Swaps in an antibody Fv against an ACT domain-containing protein from Brassicaceae

Target sequence: MSFLGEMGNYSERSSSLLPKLSIYSRDSTIEMNLIMDLNMKRVMLHELVSVFEEEGAQVINANLQNLNDRMIIYTIVGQAIICRIGIDPSRIEERVRDLIF

Starting Fv: VH: EVQLQESGPGLVKPSETLSLTCTVSGDSVSEYRWNWIRQPPGRALEWMGYISYSGKTYYSLSLRSRITISRDTSKNQYSLRLSSVTAADTAMYYCALRVLRLSGLGYWGQGTTVTVSS VL: DIVLTQSPSSLSASVGDRVTITCRASESIIKKGNNWLHWFQQKPGKAPKLLIYLADDLQSGVPSRFSGSGSGTDFTLTISSLQPEDFATYYCQQSKSSLLTFGQGTKLEIK

Structure prediction before any mutation:
């Protein structure tokens, strides 16, 4: 079950609180997906990108897309600058959550 | 939607520990920032502390030596313990939620009164 | 601790009046481009209700007669045309610090 498949069903599952944050890491790659309310004050994409870069992840994709008239998704894919050292997904998640929550 | 409900004993003896629980429905206690606020009768609101999504706790300077906030994810609850209570701790106690850093305390319980009396 | 001082402590006004309540912070509460000041309404026997967040953003479901303004240390809550249901106590609250604080409150009575 892909993350996008799960995100596509979000509005059907619940009208629970936004935002929703998902962080997935595999090998030296980390992917962040963040759904936020379009009508609320929101963290800027460049602030999230900065967290990745400061934690040693080179951002290879960063995108903002409306899911519908109430929701926007941020997608950031980062790759470890030094593959042998890697990246700390828990540290990135903590810093991202500090910007949002 | 998200609802918060305070529960616990309404009467606590001096020098004992005040213990309250906030039961959360509609979302997970492992997310966001979960607060305790109190209000002595006829007086101003006083922020006591919160527990964040990471499990870190933050306490007001005046209470930090006596307060513990914790959570139980299996019951979707978070709790307040205030030790060595006196009559000054008599108040209405509220649980409250801040979802976004770029927002405020948007969700509140209805409150529960705690009286400290012999 | 960041101290918030509200003025006046109480006031009386008539339906239809424009009402202003001020909040002064003991230090600037600007951080990363935001004013971390919030306004609450509390009616007797009820939990507080968030009205305004980040100084001037209106909370969902709050009537547009409520507005917030100010920056740095000096903030104002305005009710453009007072209604009977606006009888309440109003609090400012800061979240610049991880140690949150409230103002002492302003009691609004309607004549």
């Amino acid at each position: 079950m892909s993350f996008l498949g799960e995100m596509g069903n979000y509005s059907e599952r619940s009208s629970s609180l936004l935002p929703k944050l998902s962080i997935y890491s595999r090998d030296s790659t980390i992917e962040m997906n963040l759904i936020m309310d379009l009508n609320m004050k929101r963290v800027m994409l460049h602030e999230l990108v900065s967290v990745f870069e400061e934690e040693g992840a080179q951002v290879i994709n960063a995108n903002l897309q409306n899911l519908n008239d109430r929701m926007i998704i941020y997608t950031i894919v980062g790759q470890a600058i030094i593959c042998r050292i890697g990246i700390d997904p828990s540290r990135i998640e903590e810093r991202v959550r500090d910007l949002i929550f | 939607e998200v609802q918060l409900q305070e529960s616990g004993p309404g009467l606590v003896k001096p020098s004992e520990t005040l213990s309250l629980t906030c039961t959360v429905s509609g979302d997970s206690v492992s997310e966001y920032r979960w607060n305790w606020i109190r209000q002595p009768p006829g007086r101003a609101l006083e922020w006591m502390g919160y527990i964040s999504y990471s499990g870190k706790t933050y306490y007001s300077l005046s209470l930090r030596s006596r307060i513990t906030i914790s959570r139980d994810t299996s019951k979707n609850q978070y709790s307040l313990r205030l030790s060595s209570v006196t009559a000054a701790d008599t108040a209405m106690y509220y649980c409250a939620l801040r979802v976004l850093r770029l927002s405020g305390l948007g969700y509140w319980g209805q409150g529960t009164t705690v009286t400290v009396s012999s | 601790d960041i101290v918030l001082t509200q003025s006046p402590s109480s006031l009386s006004a008539s339906v239809g009046d424009r009402v202003t309540i001020t909040c002064r912070a003991s230090e600037s509460i600007i951080k990363k481009g935001n004013n971390w000041l919030h306004w609450f309404q509390q009616k007797p026997g009820k939990a507080p209700k968030l009205l305004i967040y980040l100084a001037d953003d209106l909370q969902s479901g709050v009537p547009s007669r409520f507005s917030g303004s100010g920056s740095g240390t000096d903030f104002t809550l305005t009710i453009s045309s007072l209604q009977p249901e606006d009888f309440a106590t109003y609090y400012c609250q800061q979240s610049k610090s991880s140690l949150l604080t409230f103002g002492q409150g302003t009691k609004l009575e309607i004549k």

The site on the target comprised a loop running from S14 to P19, the strand residues K20 and M36, a second loop from N39 to V43, and the helical stretch R97 to I100 with F101 just beyond it. It mixed greasy side chains with charged ones. The starting Fv met it mainly through the three VH CDRs, with VL CDR-L2 beside target K41. Residues were numbered sequentially along each chain, not by an antibody scheme. All structures and all changes in binding came from computation, and none was measured.

Round 1. The verdict on VL L54→F was a greatly impaired binder, by prediction. In the starting design, this CDR-L2 leucine lay against target K41, whose long hydrocarbon stem can serve as a nonpolar surface. The phenylalanine variant could not be placed reliably on the target. A broad, rigid ring may have been too much for that space, and the leucine was kept.

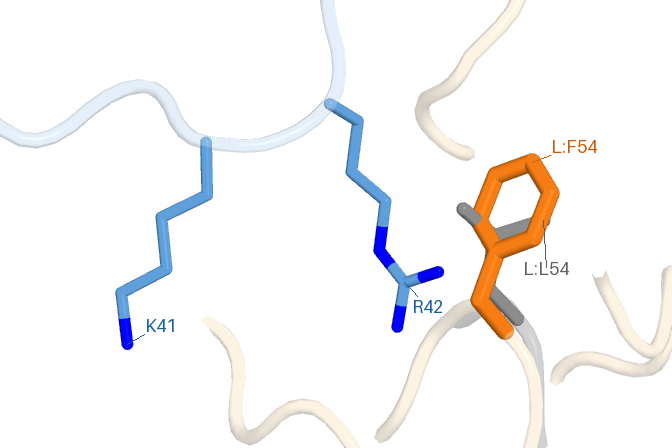
VL L54→F near target K41 and R42, with the old side chain in gray, the new one in orange and target residues in blue. Throughout, dashed lines are the polar contacts of just the one model drawn; the text follows the consensus of the predictions, so the two can differ.

Round 2. Assuming the binder acquired VH R101→G, the complex was expected to be far less stable. This CDR-H3 arginine had hydrogen-bonded to the backbone of target D98 and L99, rested against target L99 and F101, and made a backbone-to-backbone hydrogen bond with target I100. No dependable binding geometry emerged with glycine. Removing the side chain probably cost its grip on the helix end and loosened the loop as well, so the swap was dropped.

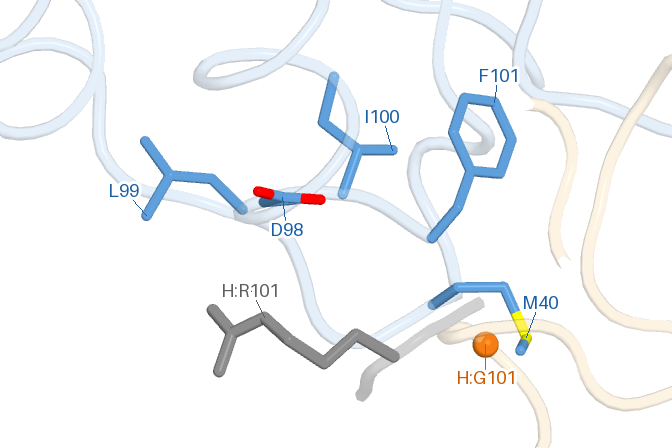
VH R101→G, laid onto the earlier design's pose, beside target D98, L99, I100 and F101.

Round 3. With VH L100→M, the modelled complex seemed much more tightly bound. Methionine touched target P19 and M40 just as leucine had, and the neighbouring VH R101 gained contact with target I100. The contacts changed little for so large a gain, but an unbranched, flexible side chain may have settled more easily into this nonpolar patch. This became the best design so far.

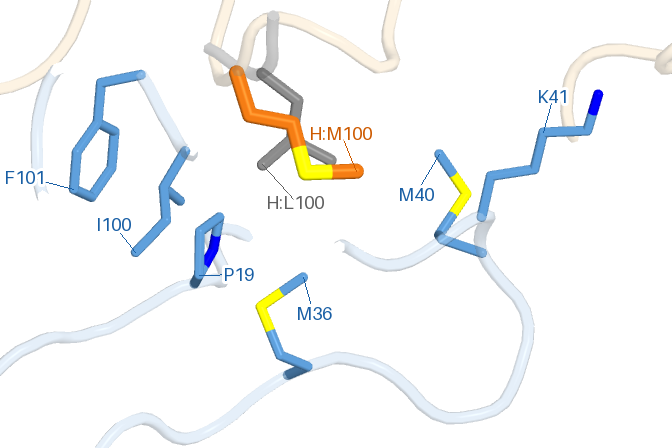
VH L100→M among target P19, M36, M40 and I100.

Round 4. Under VH Y32→H, predicted affinity moved downward. In the best design so far, this CDR-H1 tyrosine lay against target L17 and F101 and hydrogen-bonded to target K20. Histidine only grazed L17 and F101 and missed K20, while VH R101 lost its contact with target I100. A new hydrogen bond from VL N34 to target K41 did not compensate. The smaller ring apparently lacked the reach of tyrosine, which stayed.

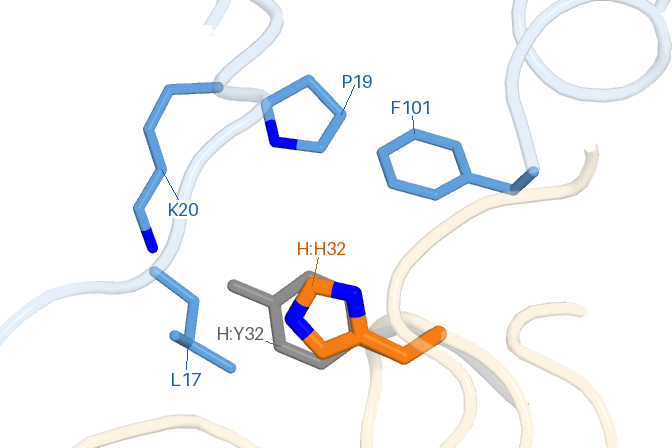
VH Y32→H with target L17, P19, K20 and F101.

Round 5. Applied to this binder, VH L102→V was predicted to be detrimental to binding. The CDR-H3 leucine had spanned target K41 and R42, whereas valine reached only R42. Although VH R101 gained a hydrogen bond to the backbone of target D98, the shorter side chain seemed to cover too little of this loop. Leucine was retained.

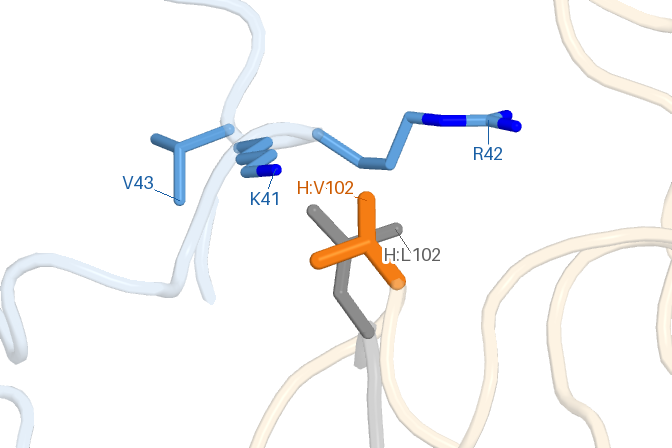
VH L102→V next to target K41, R42 and V43.

Round 6. When VH D27→F was applied, the computed hold on the target weakened sharply. Phenylalanine kept the aspartate's contact with target L17 but gave up the salt bridge to target K20. VH V2 and Y32 also came away from L17, and Y32 lost its hydrogen bond to K20, although VH V99 gained contact with target P19. The ring appeared both to remove a useful charge in CDR-H1 and to disturb its neighbours, and it was not kept.

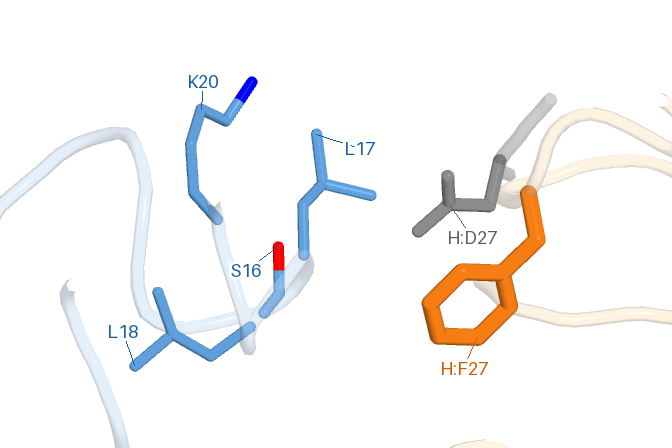
VH D27→F with target S16, L17, L18 and K20.

Round 7. For the VH L102→I variant, the predicted verdict was a severely impaired binder. The contacts of leucine with target K41 and R42 gave way to an uncertain placement of the whole Fv. Isoleucine is the same size as leucine but, like valine, branches next to the backbone. That shape may have suited this position poorly, though it left open why isoleucine fared worse than valine. Leucine stayed.

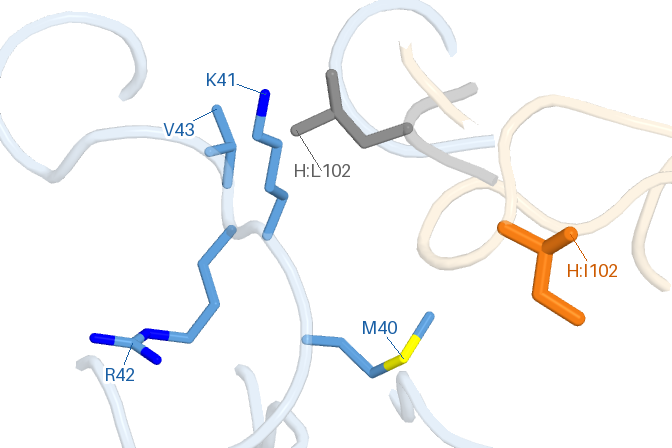
VH L102→I, superposed on the earlier design's pose, near target K41, R42 and V43.

Round 8. Assuming VH V99→E, the complex was predicted to lose much of its stability. This CDR-H3 valine had sat against target L17, and the glutamate variant found no trustworthy fit. Burying a carboxylate beside a leucine means stripping away its water with little in return, a likely reason for the loss. The swap was discarded.

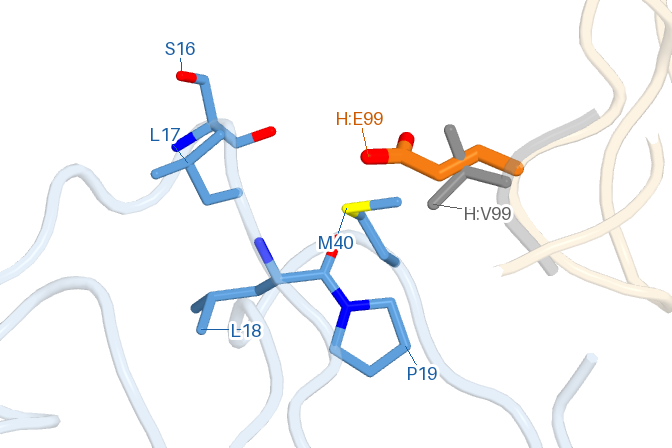
VH V99→E near target L17, P19 and M40.

Round 9. With VH D27→E/Y32→L/L102→H, the modelled complex seemed far more loosely bound. Glutamate preserved the contact with target L17 and the salt bridge to target K20. Leucine at VH 32 held only target F101, letting go of L17 and K20, and histidine at VH 102 touched target R42 but not K41. Around target D98, VH R33 gained a salt bridge and VH R101 a backbone hydrogen bond, while VH Y53 lost its hydrogen bond. The losses at 32 and 102 echoed earlier rounds, but no single swap could be blamed, and none was kept.

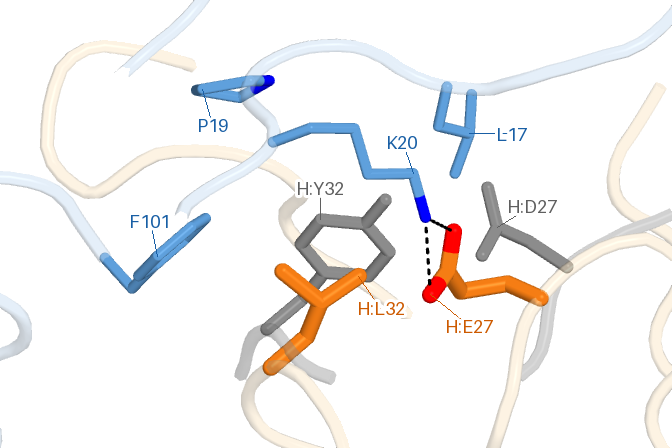
VH D27→E/Y32→L with target L17, P19, K20 and F101.

Round 10. Under VH Y32→K/VL Y53→I/VL D57→G, predicted affinity fell steeply. Lysine still lay against target L17 and F101, but the hydrogen bond to target K20 vanished, as did the salt bridge from VH D27 to K20. A positive charge so near K20 may have been unwelcome. In CDR-L2, VL 53 lost its faint touch on target M40 and K41, and VL 57 its salt bridge to K41, while VH L102 picked up target V43. The effects could not be separated, and the set was dropped.

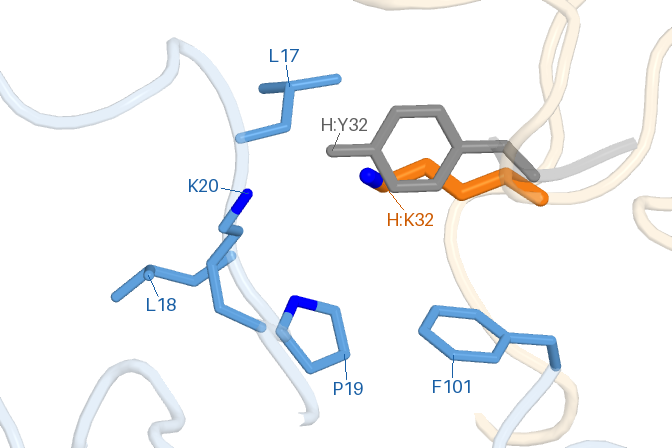
VH Y32→K with target L17, P19, K20 and F101.

Round 11. VH Y53→F was predicted to be beneficial for binding the target. The CDR-H2 tyrosine had rested against target R97 and F101 and hydrogen-bonded to target D98. Phenylalanine gave up that bond but made close contact with R97, D98 and F101. VH R101 also gained contact with D98 and a hydrogen bond to its backbone. The ring seemed to be what mattered, and removing the hydroxyl may have let the binder sit closer to the helix. This became the best design so far.

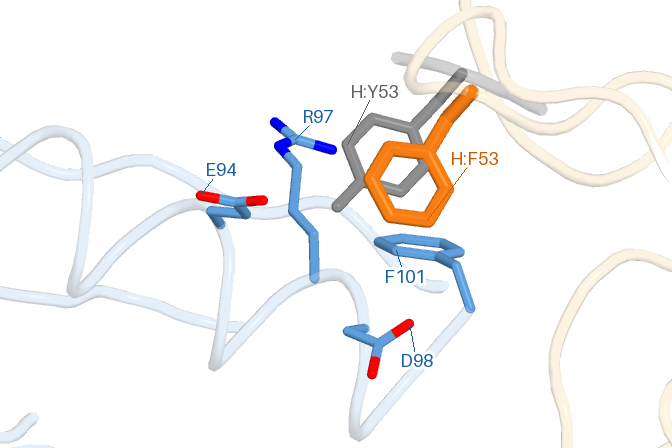
VH Y53→F beside target E94, R97, D98 and F101.

Round 12. When VH Y32→N/VH S103→H/VL N34→H was applied, binding was expected to weaken greatly. VH S103 had only brushed target M40, and VL N34 target K41, whereas VH Y32 had engaged target L17, K20 and F101. The variant had no reliable bound arrangement. Losing the tyrosine was a plausible cause, but the bulkier histidines could also have contributed. None of the swaps went forward.

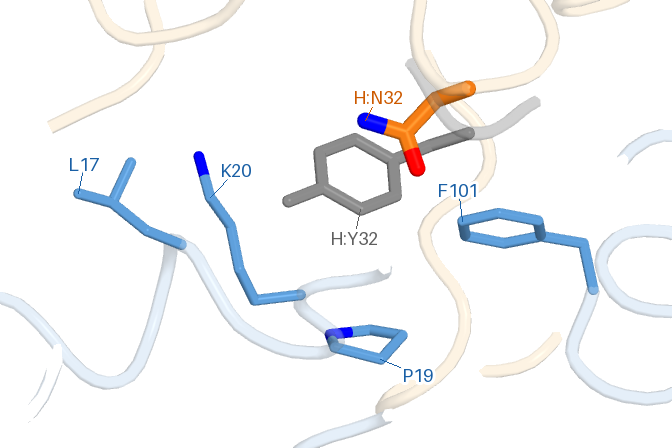
VH Y32→N near target L17, P19, K20 and F101.

Round 13. The computed verdict on VL S97→E was a roughly equivalent binder. Neither serine nor glutamate at this CDR-L3 position made lasting contact with the target, so the added charge presumably had nothing there to attract or repel. Serine was left in place.

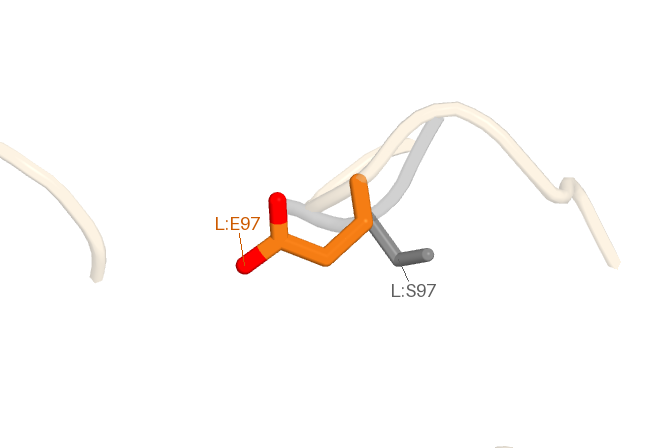
VL S97→E, with no target residue close enough to be drawn.

Round 14. Assuming the binder acquired VH R101→K, the complex was expected to be about as stable as before. Lysine kept the hydrogen bonds to the backbone of target D98 and I100 and the contacts with target I100 and F101. It lost the arginine's salt bridge and close contact with D98, while VH M100 gained target M36 and I100. Set beside round 2, this suggested that a long, basic side chain mattered more than that particular salt bridge. The swap was not adopted in this round.

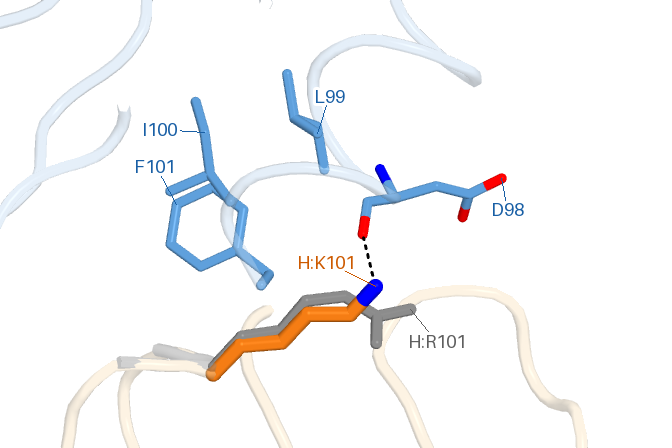
VH R101→K with target D98, L99, I100 and F101.

Round 15. With VH Y32→E, the modelled complex seemed much more loosely bound. Glutamate might in principle have paired with target K20, but it offered no ring to lie against target L17 and F101 as tyrosine had. Its bound position remained uncertain. A polar partner for K20 was apparently not enough here, and tyrosine stayed.

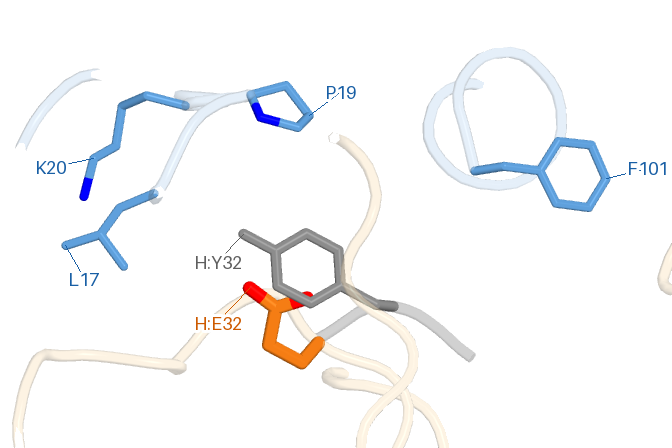
VH Y32→E near target L17, P19, K20 and F101.

Round 16. Under VH V99→L/VH R101→K/VL W36→Y, predicted affinity moved upward. Leucine kept the valine's contact with target L17 and extended to target M40. Lysine held target F101 and the backbone of D98 and I100, though not the D98 salt bridge, and framework position VL 36 had no steady contact before or after. VH Y32 gained contact with target P19 and a hydrogen bond to its backbone, VH M100 reached target M36, and VL Y53 left target M40. Since lysine alone had been about neutral, fuller nonpolar packing at VH 99 was a plausible contributor, but it was never isolated from the VL swap. All three were carried into the best design so far.

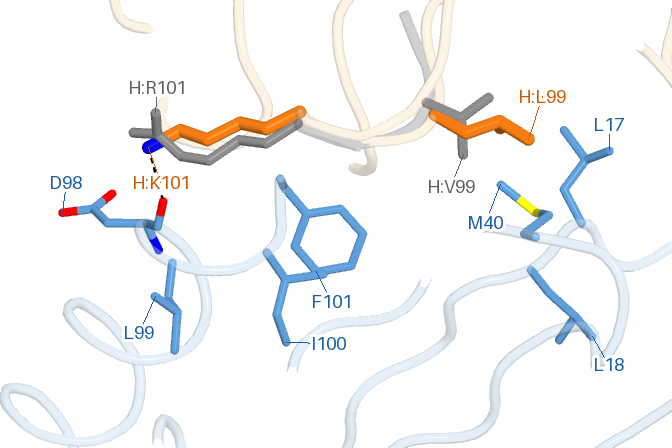
VH V99→L/R101→K with target L17, M40, D98, I100 and F101.

Round 17. Applied to this binder, VH L97→G was predicted to be strongly detrimental. The leucine, at the base of CDR-H3, had only skimmed target L17, and glycine made no lasting contact. However, VH Y32 lost its contact with L17 and its hydrogen bonds to the backbone of target L17 and P19. Gains by VH R33 at target D98 and F101, and by VH F53 at target E94, did not offset this. The leucine probably braced the surrounding loops, and it was kept.

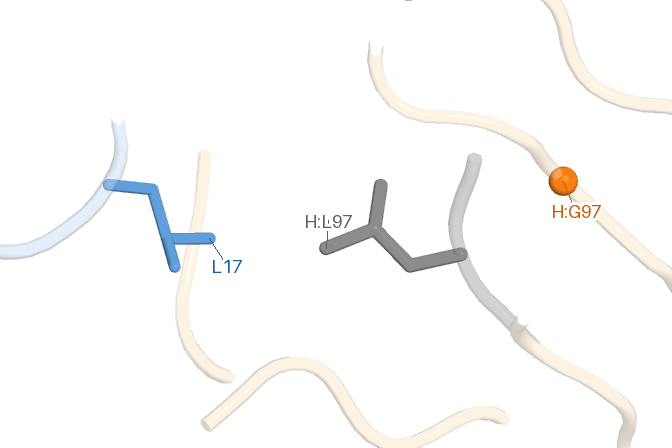
VH L97→G near target L17.

Round 18. When VH G26→R was applied, the predicted hold on the target persisted about unchanged. Glycine had passed lightly by target S15 and S16, and arginine lay against S15. This extra contact from CDR-H1, probably exposed at the rim of the site, brought no evident benefit and was not adopted.

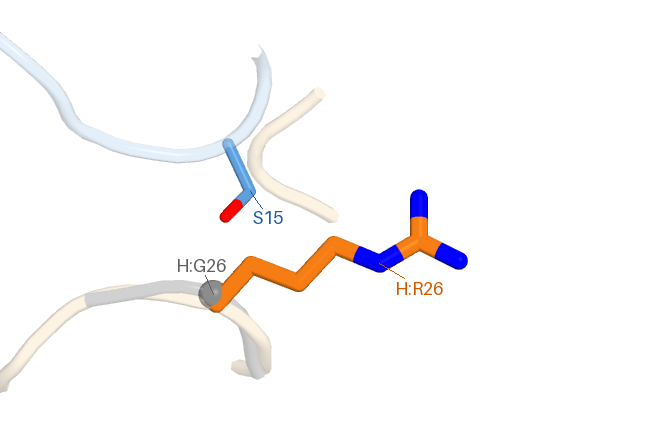
VH G26→R beside target S15.

The best design overall came from round 16 and carried VH Y53→F/V99→L/L100→M/R101→K with VL W36→Y. It was predicted to bind far better than the starting Fv, and its interface was modelled with confidence.

Final Fv: VH: EVQLQESGPGLVKPSETLSLTCTVSGDSVSEYRWNWIRQPPGRALEWMGYISFSGKTYYSLSLRSRITISRDTSKNQYSLRLSSVTAADTAMYYCALRLMKLSGLGYWGQGTTVTVSS VL: DIVLTQSPSSLSASVGDRVTITCRASESIIKKGNNYLHWFQQKPGKAPKLLIYLADDLQSGVPSRFSGSGSGTDFTLTISSLQPEDFATYYCQQSKSSLLTFGQGTKLEIK

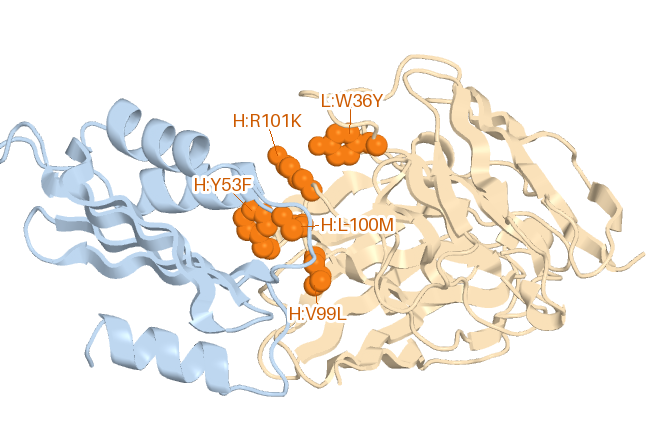
The whole final complex, with the target in pale blue, the binder in pale orange and side chains that differ from the start as orange spheres.

The predictions favored a binder that covered the target's nonpolar residues while hydrogen-bonding to the backbone around them. Target L17 was surrounded by VH V2, D27, Y32, L99 and Y107. Tyrosine was preferred at VH 32, where it linked target L17, P19, K20 and F101, and an acid at VH 27 paired with K20. In CDR-H3, the preference was for a nonpolar residue at VH 99, methionine at VH 100 against target P19, M36, M40 and I100, and arginine or lysine at VH 101 against the helix end. A plain phenyl ring at VH 53 suited target R97 and F101, alongside the salt bridge from VH E31 to R97. Leucine was favored at VH 102 against target K41 and R42, and at VL 54 against K41.

The predictions argued against glycine at VH 97 or 101, an acid at VH 99, valine or isoleucine at VH 102, phenylalanine at VH 27 or VL 54, and histidine or glutamate in place of VH Y32. Charges added at the margin or away from the target, at VH 26 and VL 97, made little predicted difference.